A methionine on one of the target's helices is the landmark of our site, with a glutamate and a glutamine close by and a patch of alanine and glycine beyond. The target is a tetratricopeptide repeat protein from Bradyrhizobium, and our binder is a nanobody of 116 residues.

Here is the target: MDPNLVIARHWSGWSQLWLGRGDAAVEQFSIALRLNPLHPHGICNALTGLAYAYFLAGRNEDALSCAAAAIRLIPIFPPAQFILAACHAASGRVEEAQRICAHAMQLFPNKRIAAYTSRMRRLDEAEMLAQALRIAGMPE

And here is the starting nanobody: QVQLVESGGGLVRTGGSLRLSCAASGSISRIYWWKWYRQAPGLQREWIATITSSGRASYASSVEGRFTGSRENEETVYLYLNNLEPEDTAVYYCEVIDWRTGRRYWGQGTQVTVSS

Folding the sequences together gives this model.
């Protein structure tokens, strides 16, 4: 398998997500998982991307599953920790969201909501994610 | 205080259709997530659809292709139930989450009964 094709799938997935093309992002990350990722970082990246895409689609259980799987592979990956917290906030499990976010903030004290929303082209999606992170207790 | 009212339920034959609505009122801020659940007697409440403030909708596999959610405005969403089966008989609830607190609010529910 050409590793540049796998890397291109990851970048295409994130680009589609930031452009507000969540279904296309899901397709690209799913392809990346199937093209035989060679190490946990690639799998973790794709699962995290799926979690964001599913969250923005309102598919909270799918997002939770993907985020949890990414964290099990690489617990120190900030985007996975914060999207897991966002999923709990969006489901009304505020105490769980705050616990996860507080733990993530101990590991990554300089992360702010804008780190995960500033590249998003759809402001309604960015606002939705920002509000879930705000409920979870993430600083502006 | 947020109040939710579901409506549109009723008795229909197998293969029939209904439109459910959920209307929010009171001191409500922007709603980002509208969720539909249903509960048959003796069973746990089952998630069936989410409609986001961005207009996206997602569905449980048990209803995908038959049910369609849409957002009418800031206070109202619909759930169109098509090709109904007796297994769809349940009380249907909507849920919203207060964006400021993350607090969950539920309506009283609307009964859907599908006869053979």
């Amino acid at each position: 398998m050409d590793p540049n094709l796998v890397i291109a799938r990851h970048w295409s997935g994130w680009s589609q997500l930031w452009l507000g093309r969540g279904d296309a992002a899901v397709e690209q990350f799913s392809i990346a998982l199937r093209l035989n990722p060679l190490h946990p970082h690639g799998i973790c990246n794709a699962l995290t991307g799926l979690a964001y895409a599913y969250f923005l689609a309102g598919r909270n259980e799918d997002a939770l599953s993907c985020a949890a799987a990414a964290i099990r592979l690489i617990p120190i990956f900030p985007p996975a920790q914060f999207i897991l917290a966002a999923c709990h906030a969006a489901s009304g499990r505020v105490e769980e969201a705050q616990r996860i976010c507080a733990h993530a903030m101990q590991l990554f004290p300089n992360k702010r909501i804008a780190a995960y929303t500033s590249r998003m082209r759809r402001l309604d999606e960015a606002e939705m994610l920002a509000q879930a992170l705000r409920i979870a207790g993430m600083p502006e | 205080q947020v109040q939710l009212v579901e409506s549109g339920g009723g008795l229909v034959r197998t293969g029939g259709s209904l439109r459910l609505s959920c209307a929010a009122s009171g001191s409500i801020s922007r709603i980002y997530w509208w969720k539909w659940y249903r509960q048959a007697p003796g069973l746990q409440r089952e998630w069936i659809a989410t409609i986001t403030s961005s207009g996206r909708a997602s569905y449980a596999s048990s209803v995908e292709g038959r049910f369609t959610g849409s957002r009418e405005n800031e206070e109202t969403v619909y759930l169109y139930l098509n090709n109904l089966e007796p297994e769809d008989t349940a009380v249907y609830y909507c849920e919203v989450i207060d964006w400021r607190t993350g607090r969950r609010y539920w309506g009283q529910g609307t009964q859907v009964t599908v006869s053979s």

Numbering runs sequentially along each chain, not by an antibody scheme. Every structure and effect I describe is a model's prediction, plausible but untested by experiment.

Our methionine is Met128. The binder meets it with Tyr32 and Trp33 of its first loop, CDR1. CDR2 lies along target Ala57 to Arg59, while CDR3 reaches target Ala90 to Gly92 and Gln131. Each mutant is built on the current lead, our best design so far, and compared with it.

We begin in CDR1 with Tyr32Phe, which, from what the model says, likely enhances binding. The tyrosine hydrogen bonds to target Glu127 and rests against Met128 and Gln131. Phenylalanine gives up Glu127, keeps the others and adds target Ala90 and Ala132, while binder Trp33 gains target Phe55, Gly58 and Asn60. Without its hydroxyl, the ring presumably settles more easily among nonpolar groups. We carry Phe32 forward.

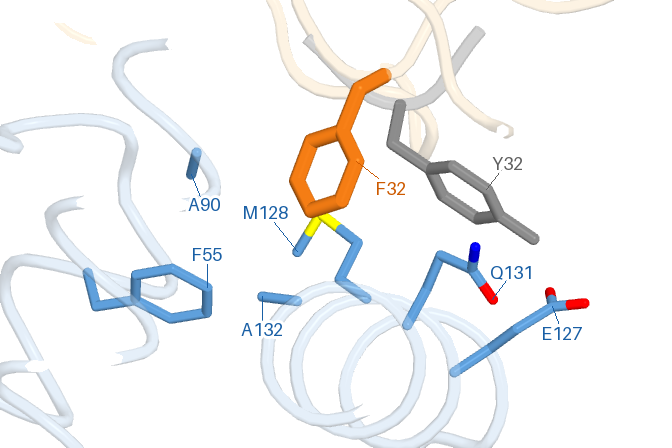
Tyr32Phe is shown with the old side chain gray, the new one orange, and target residues, including Ala90, Glu127, Met128 and Ala132, blue. Only one of the repeated predictions is pictured each time, with dashes for its possible hydrogen bonds; the text goes by what most predictions agree on, which may be fewer bonds.

The Thr50Gln mutant, in CDR2, is predicted to bind far less tightly than the current lead. Threonine sits against target Gly58 and hydrogen bonds to its backbone. With glutamine, the model cannot place the binder reliably, so I can only suggest that the longer side chain lacks room.

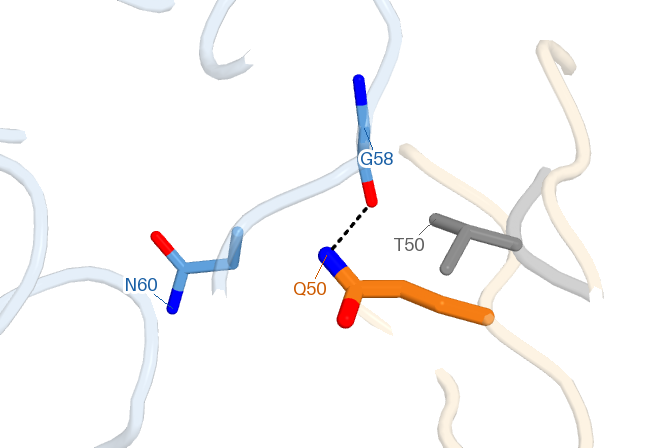
Thr50Gln is shown beside target Gly58 and Asn60.

Introduced together, Ser53Ala and Arg56Leu in CDR2 and Thr101Val in CDR3 are a large setback for predicted binding. Binder Ser53 and Thr101 only graze the target, but Arg56 forms salt bridges with target Asp23 and Glu125, which leucine cannot do. That lost charge is my suspect, though the substitutions are entangled and no dependable structure emerges.

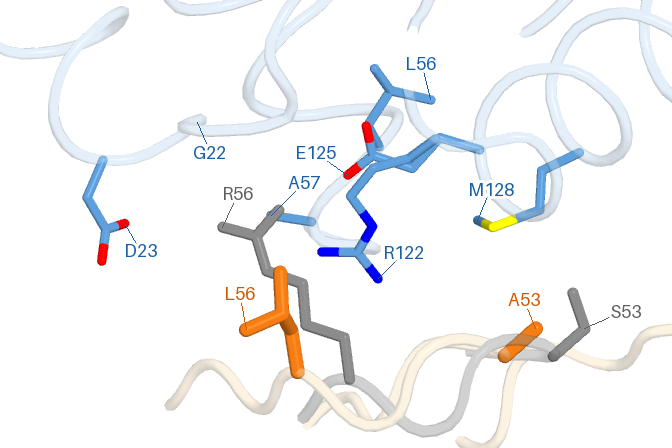
Arg56Leu and Ser53Ala appear with target Asp23, Glu125 and Met128.

Now take Thr50Gln and Ser58Glu in CDR2 with Arg104Trp in CDR3. By the model's account, they likely diminish binding greatly. In the current lead, these positions hydrogen bond to the target backbone at Gly58, Ala57 and Ser91, respectively. The mutant's placement is uncertain, and since Thr50Gln fares so badly alone, we learn little about its companions.

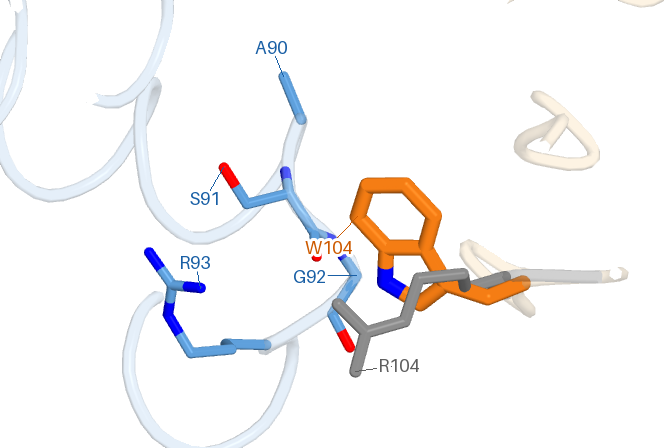
Arg104Trp is laid onto the earlier design's pose, near target Ala90, Ser91, Gly92 and Arg93.

The Thr50Val mutant is expected to bind about as tightly as the current lead. Valine has nearly threonine's shape, and it stays against target Gly58 while losing the hydrogen bond. I infer that a compact fit matters more here than that bond. We keep Thr50.

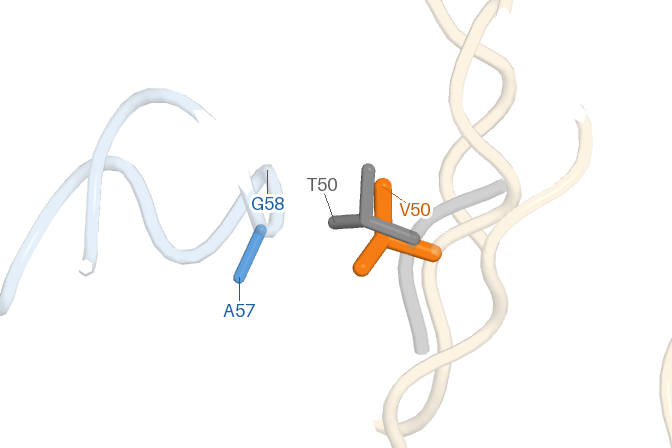
Thr50Val is shown with target Ala57 and Gly58.

On its own, Arg56Phe is a severe setback for modelled binding. The arginine pairs with target Asp23 and Glu125 and leans on target Ala57, whereas the mutant yields no trustworthy arrangement. A neutral ring cannot complement those acids, which supports our suspicion about the leucine.

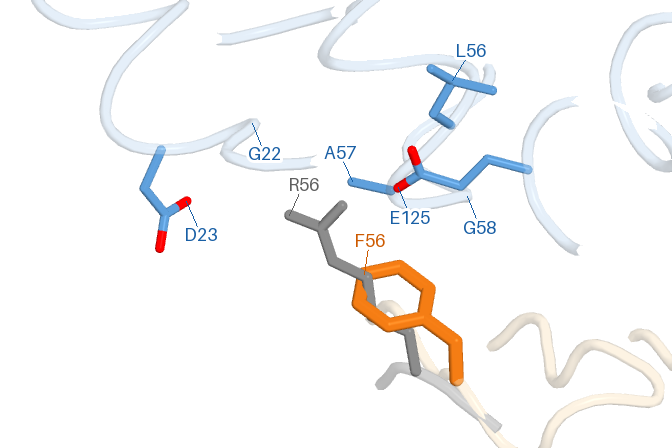
Arg56Phe appears with target Asp23, Ala57 and Glu125.

According to the model, Thr50Asn likely weakens binding sharply. We have no reliable new contacts to compare with threonine's hold on target Gly58. Asparagine can form hydrogen bonds, yet it fares like glutamine, so this spot seems to prefer the compact branching of threonine and valine to an amide.

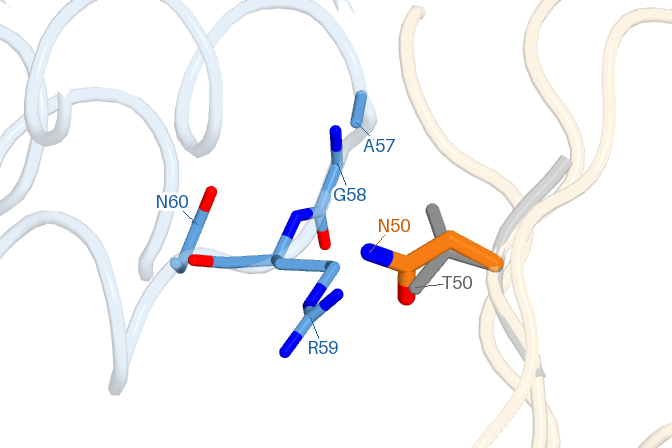
Thr50Asn is laid onto the earlier design's pose, beside target Ala57 through Asn60.

The mutant combining Ser58Glu with Trp99Tyr and Arg100Lys in CDR3 is predicted to bind much less tightly than the current lead. Binder Ser58 hydrogen bonds to the backbone of target Ala57, Trp99 covers target Glu127, Met128 and Gln131, and Arg100 is peripheral. The model finds no convincing placement. Both mutants containing Ser58Glu fare badly, but neither isolates it.

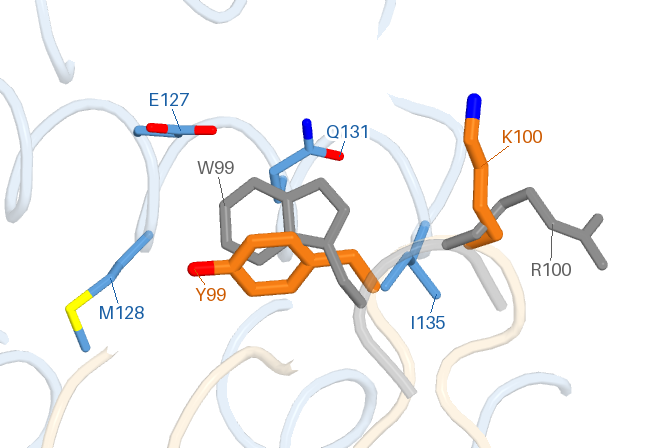
Trp99Tyr and Arg100Lys are shown with target Glu127, Met128, Gln131 and Ile135.

Brought in together, Trp33Phe, Trp99Ser and Arg104Gln are a setback for computed binding. Phe33 keeps target Gly58, Ala90 and Met128 but loses Phe55 and Asn60. Ser99 gives up the tryptophan's broad contact, Gln104 loses the hydrogen bond to target Ser91, and binder Arg30 loses its salt bridge to target Glu127. The interface thins in several places, and this mutant alone cannot tell us which matters.

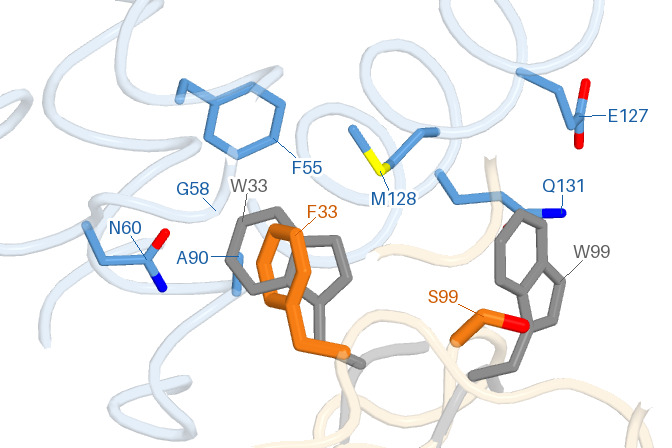
Trp33Phe and Trp99Ser appear with target Phe55, Ala90, Met128 and Gln131.

From what the model says, Ser53Pro, Arg100Leu and Thr101Asp together likely diminish binding. Proline gains contact with target Met128, and the CDR3 positions stay at the fringe. Elsewhere, binder Arg30 parts from target Glu127, and binder Arg56 leaves target Asp23 and Ala57 and sits near the like-charged target Arg122. Poorer charge pairing may outweigh what proline adds.

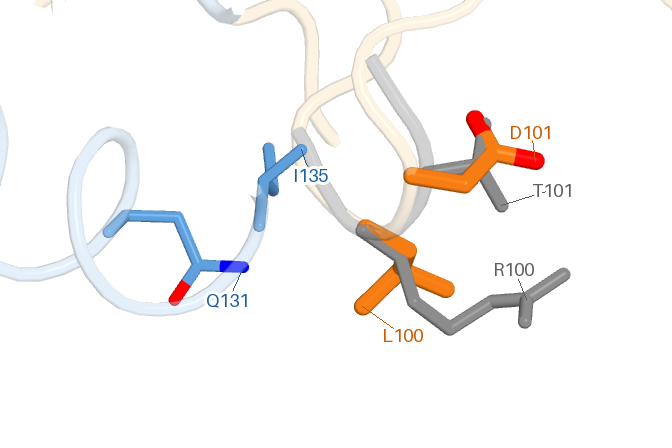
Arg100Leu and Thr101Asp are shown with target Gln131 and Ile135.

The Ser53Asp mutant is expected to bind less tightly than the current lead. Serine brushes target Met128, while aspartate finds no lasting partner. Despite some new contacts elsewhere, binder Arg56 again leaves target Asp23 and Ala57 and lies near Arg122. It seems that a marginal position can matter by disturbing a neighbour in its loop.

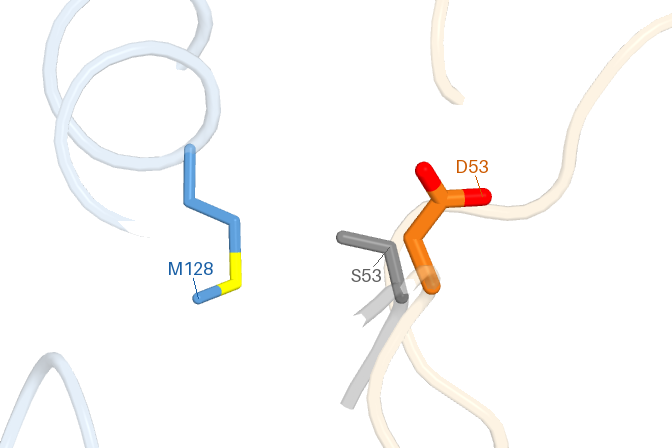
Ser53Asp is shown beside target Met128.

Introduced alone, Trp33Phe is an improvement for predicted binding. The smaller ring lets go of target Phe55 and Asn60 and keeps Gly58, Ala90 and Met128. Binder Ile97 gains target Ser91, while binder Phe32 loses target Ala90. These contacts don't readily explain the gain. The result does suggest that the earlier setback containing Trp33Phe involves Trp99Ser, Arg104Gln or both. Our current lead now carries Phe32 and Phe33.

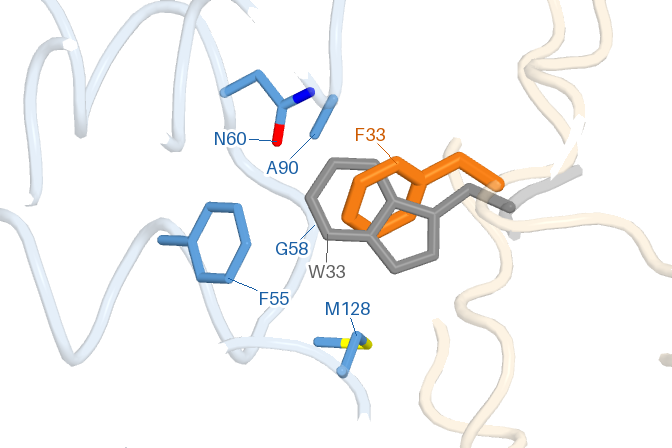
Trp33Phe appears with target Phe55, Gly58, Asn60, Ala90 and Met128.

Next come Phe32Met, Phe33Trp and Trp99Phe, which the model says likely reduce binding a great deal. Met32 retains target Gln131 but loses Met128, Ala132 and Ile135. Phe99 also loses Met128, and binder Ile97 comes off target Ala90 and Ser91. Trp33 still touches Met128 but undoes our previous gain. Poorer coverage of the nonpolar surface is a plausible cause, though I cannot apportion the blame.

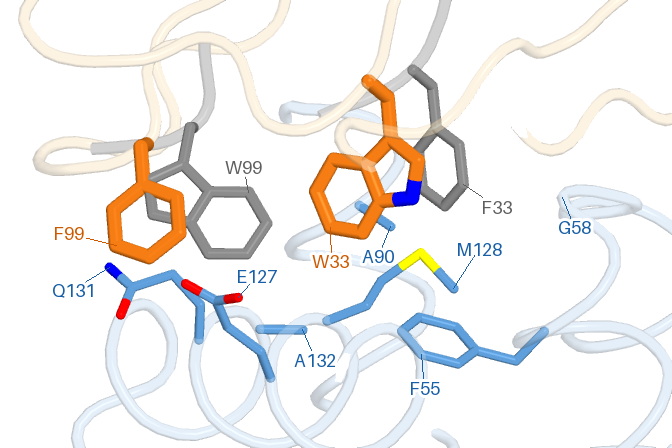
Phe33Trp and Trp99Phe are shown with target Phe55, Ala90, Met128 and Gln131.

The mutant with Phe32Leu, Ala57Thr in CDR2, and Trp99Gly is predicted to bind more tightly than the current lead. Leu32 holds target Met128 and Gln131 and trades Ala132 and Ile135 for Ala90. Binder Thr57 just reaches target Ala57, and Gly99 surrenders the tryptophan's packing and its backbone hydrogen bond to target Gln131. Binder Arg30 loses target Glu127, but Phe33 gains target Phe55, and the backbone of binder Ser54 hydrogen bonds to target Arg122. Perhaps less bulk lets the loops seat better, though no single substitution can claim the credit. We carry all three forward.

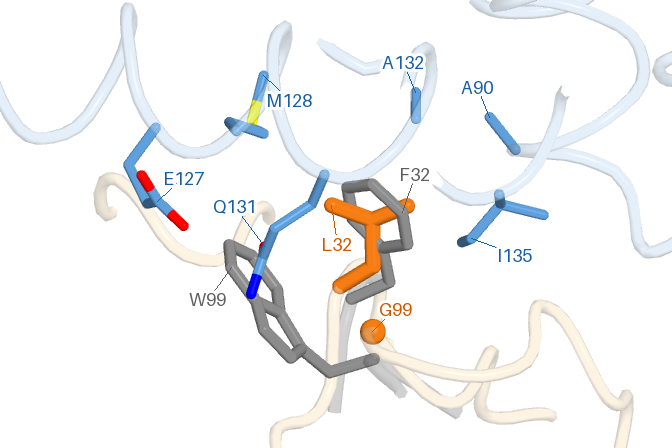
Phe32Leu and Trp99Gly appear with target Ala90, Glu127, Met128 and Gln131.

Introduced into CDR3, Ile97Thr is a setback for modelled binding. Isoleucine rests on target Ala90, which the shorter, more polar threonine hardly reaches. Binder Lys35 also loses its hydrogen bond to that alanine's backbone. The isoleucine probably both covers the alanine and steadies the surrounding contacts.

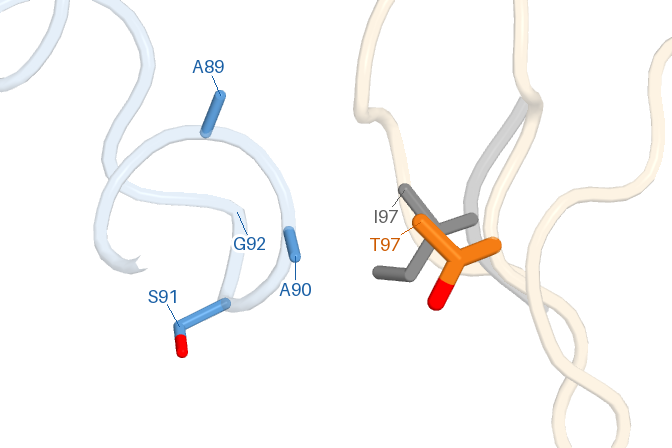
Ile97Thr is shown with target Ala89, Ala90, Ser91 and Gly92.

By the model's account, Arg30Lys in CDR1 with Asp98Ser and Arg100Ser in CDR3 likely has no effect on binding. Before and after, these positions only skim the target around Gln131 and Ile135, so they presumably have little to gain or lose. The current lead stays.

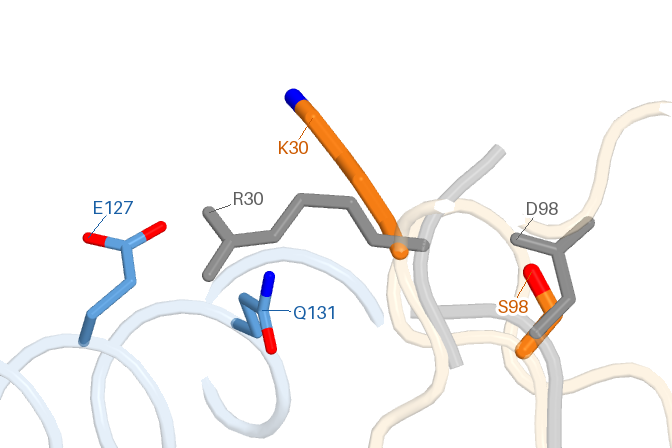
Arg30Lys and Asp98Ser appear with target Glu127 and Gln131.

Our best design overall therefore carries Tyr32Leu, Trp33Phe, Ala57Thr and Trp99Gly. It is predicted to bind far better than the starting nanobody, and the model is confident of its interface.

Here is its sequence: QVQLVESGGGLVRTGGSLRLSCAASGSISRILFWKWYRQAPGLQREWIATITSSGRTSYASSVEGRFTGSRENEETVYLYLNNLEPEDTAVYYCEVIDGRTGRRYWGQGTQVTVSS

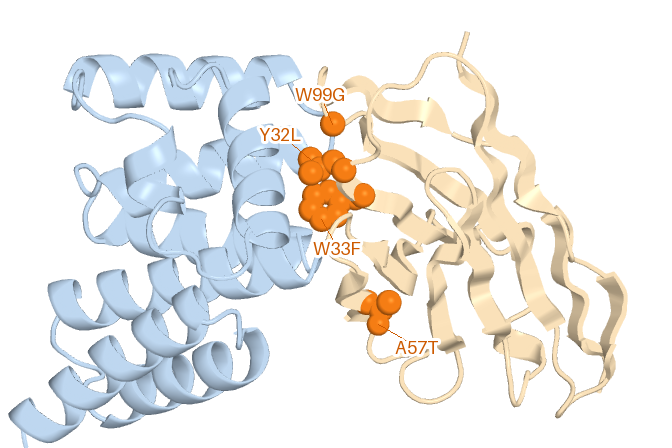
The whole final complex is shown with the target pale blue, the binder pale orange, and the side chains that differ from the start as orange spheres.

So what does this target want? The predictions favor moderately sized nonpolar side chains around target Met128 and Ala90: leucine or phenylalanine at binder position 32, phenylalanine at 33 and isoleucine at 97. They favor a compact, branched threonine or valine at binder position 50, against target Gly58, and arginine at 56, facing target Asp23 and Glu125. Binder Lys35, Ser58 and Arg104 add hydrogen bonds to the target backbone, though none is tested alone. In the best design, binder position 99 needs no large ring, and 30, 98 and 100 tolerate the polar replacements tried.

The predictions argue against an amide at binder position 50, a hydrophobic replacement at 56, aspartate at 53 and threonine at 97. They favor a binder that covers the methionine and its nonpolar neighbours snugly while keeping its arginine paired with the target's acids.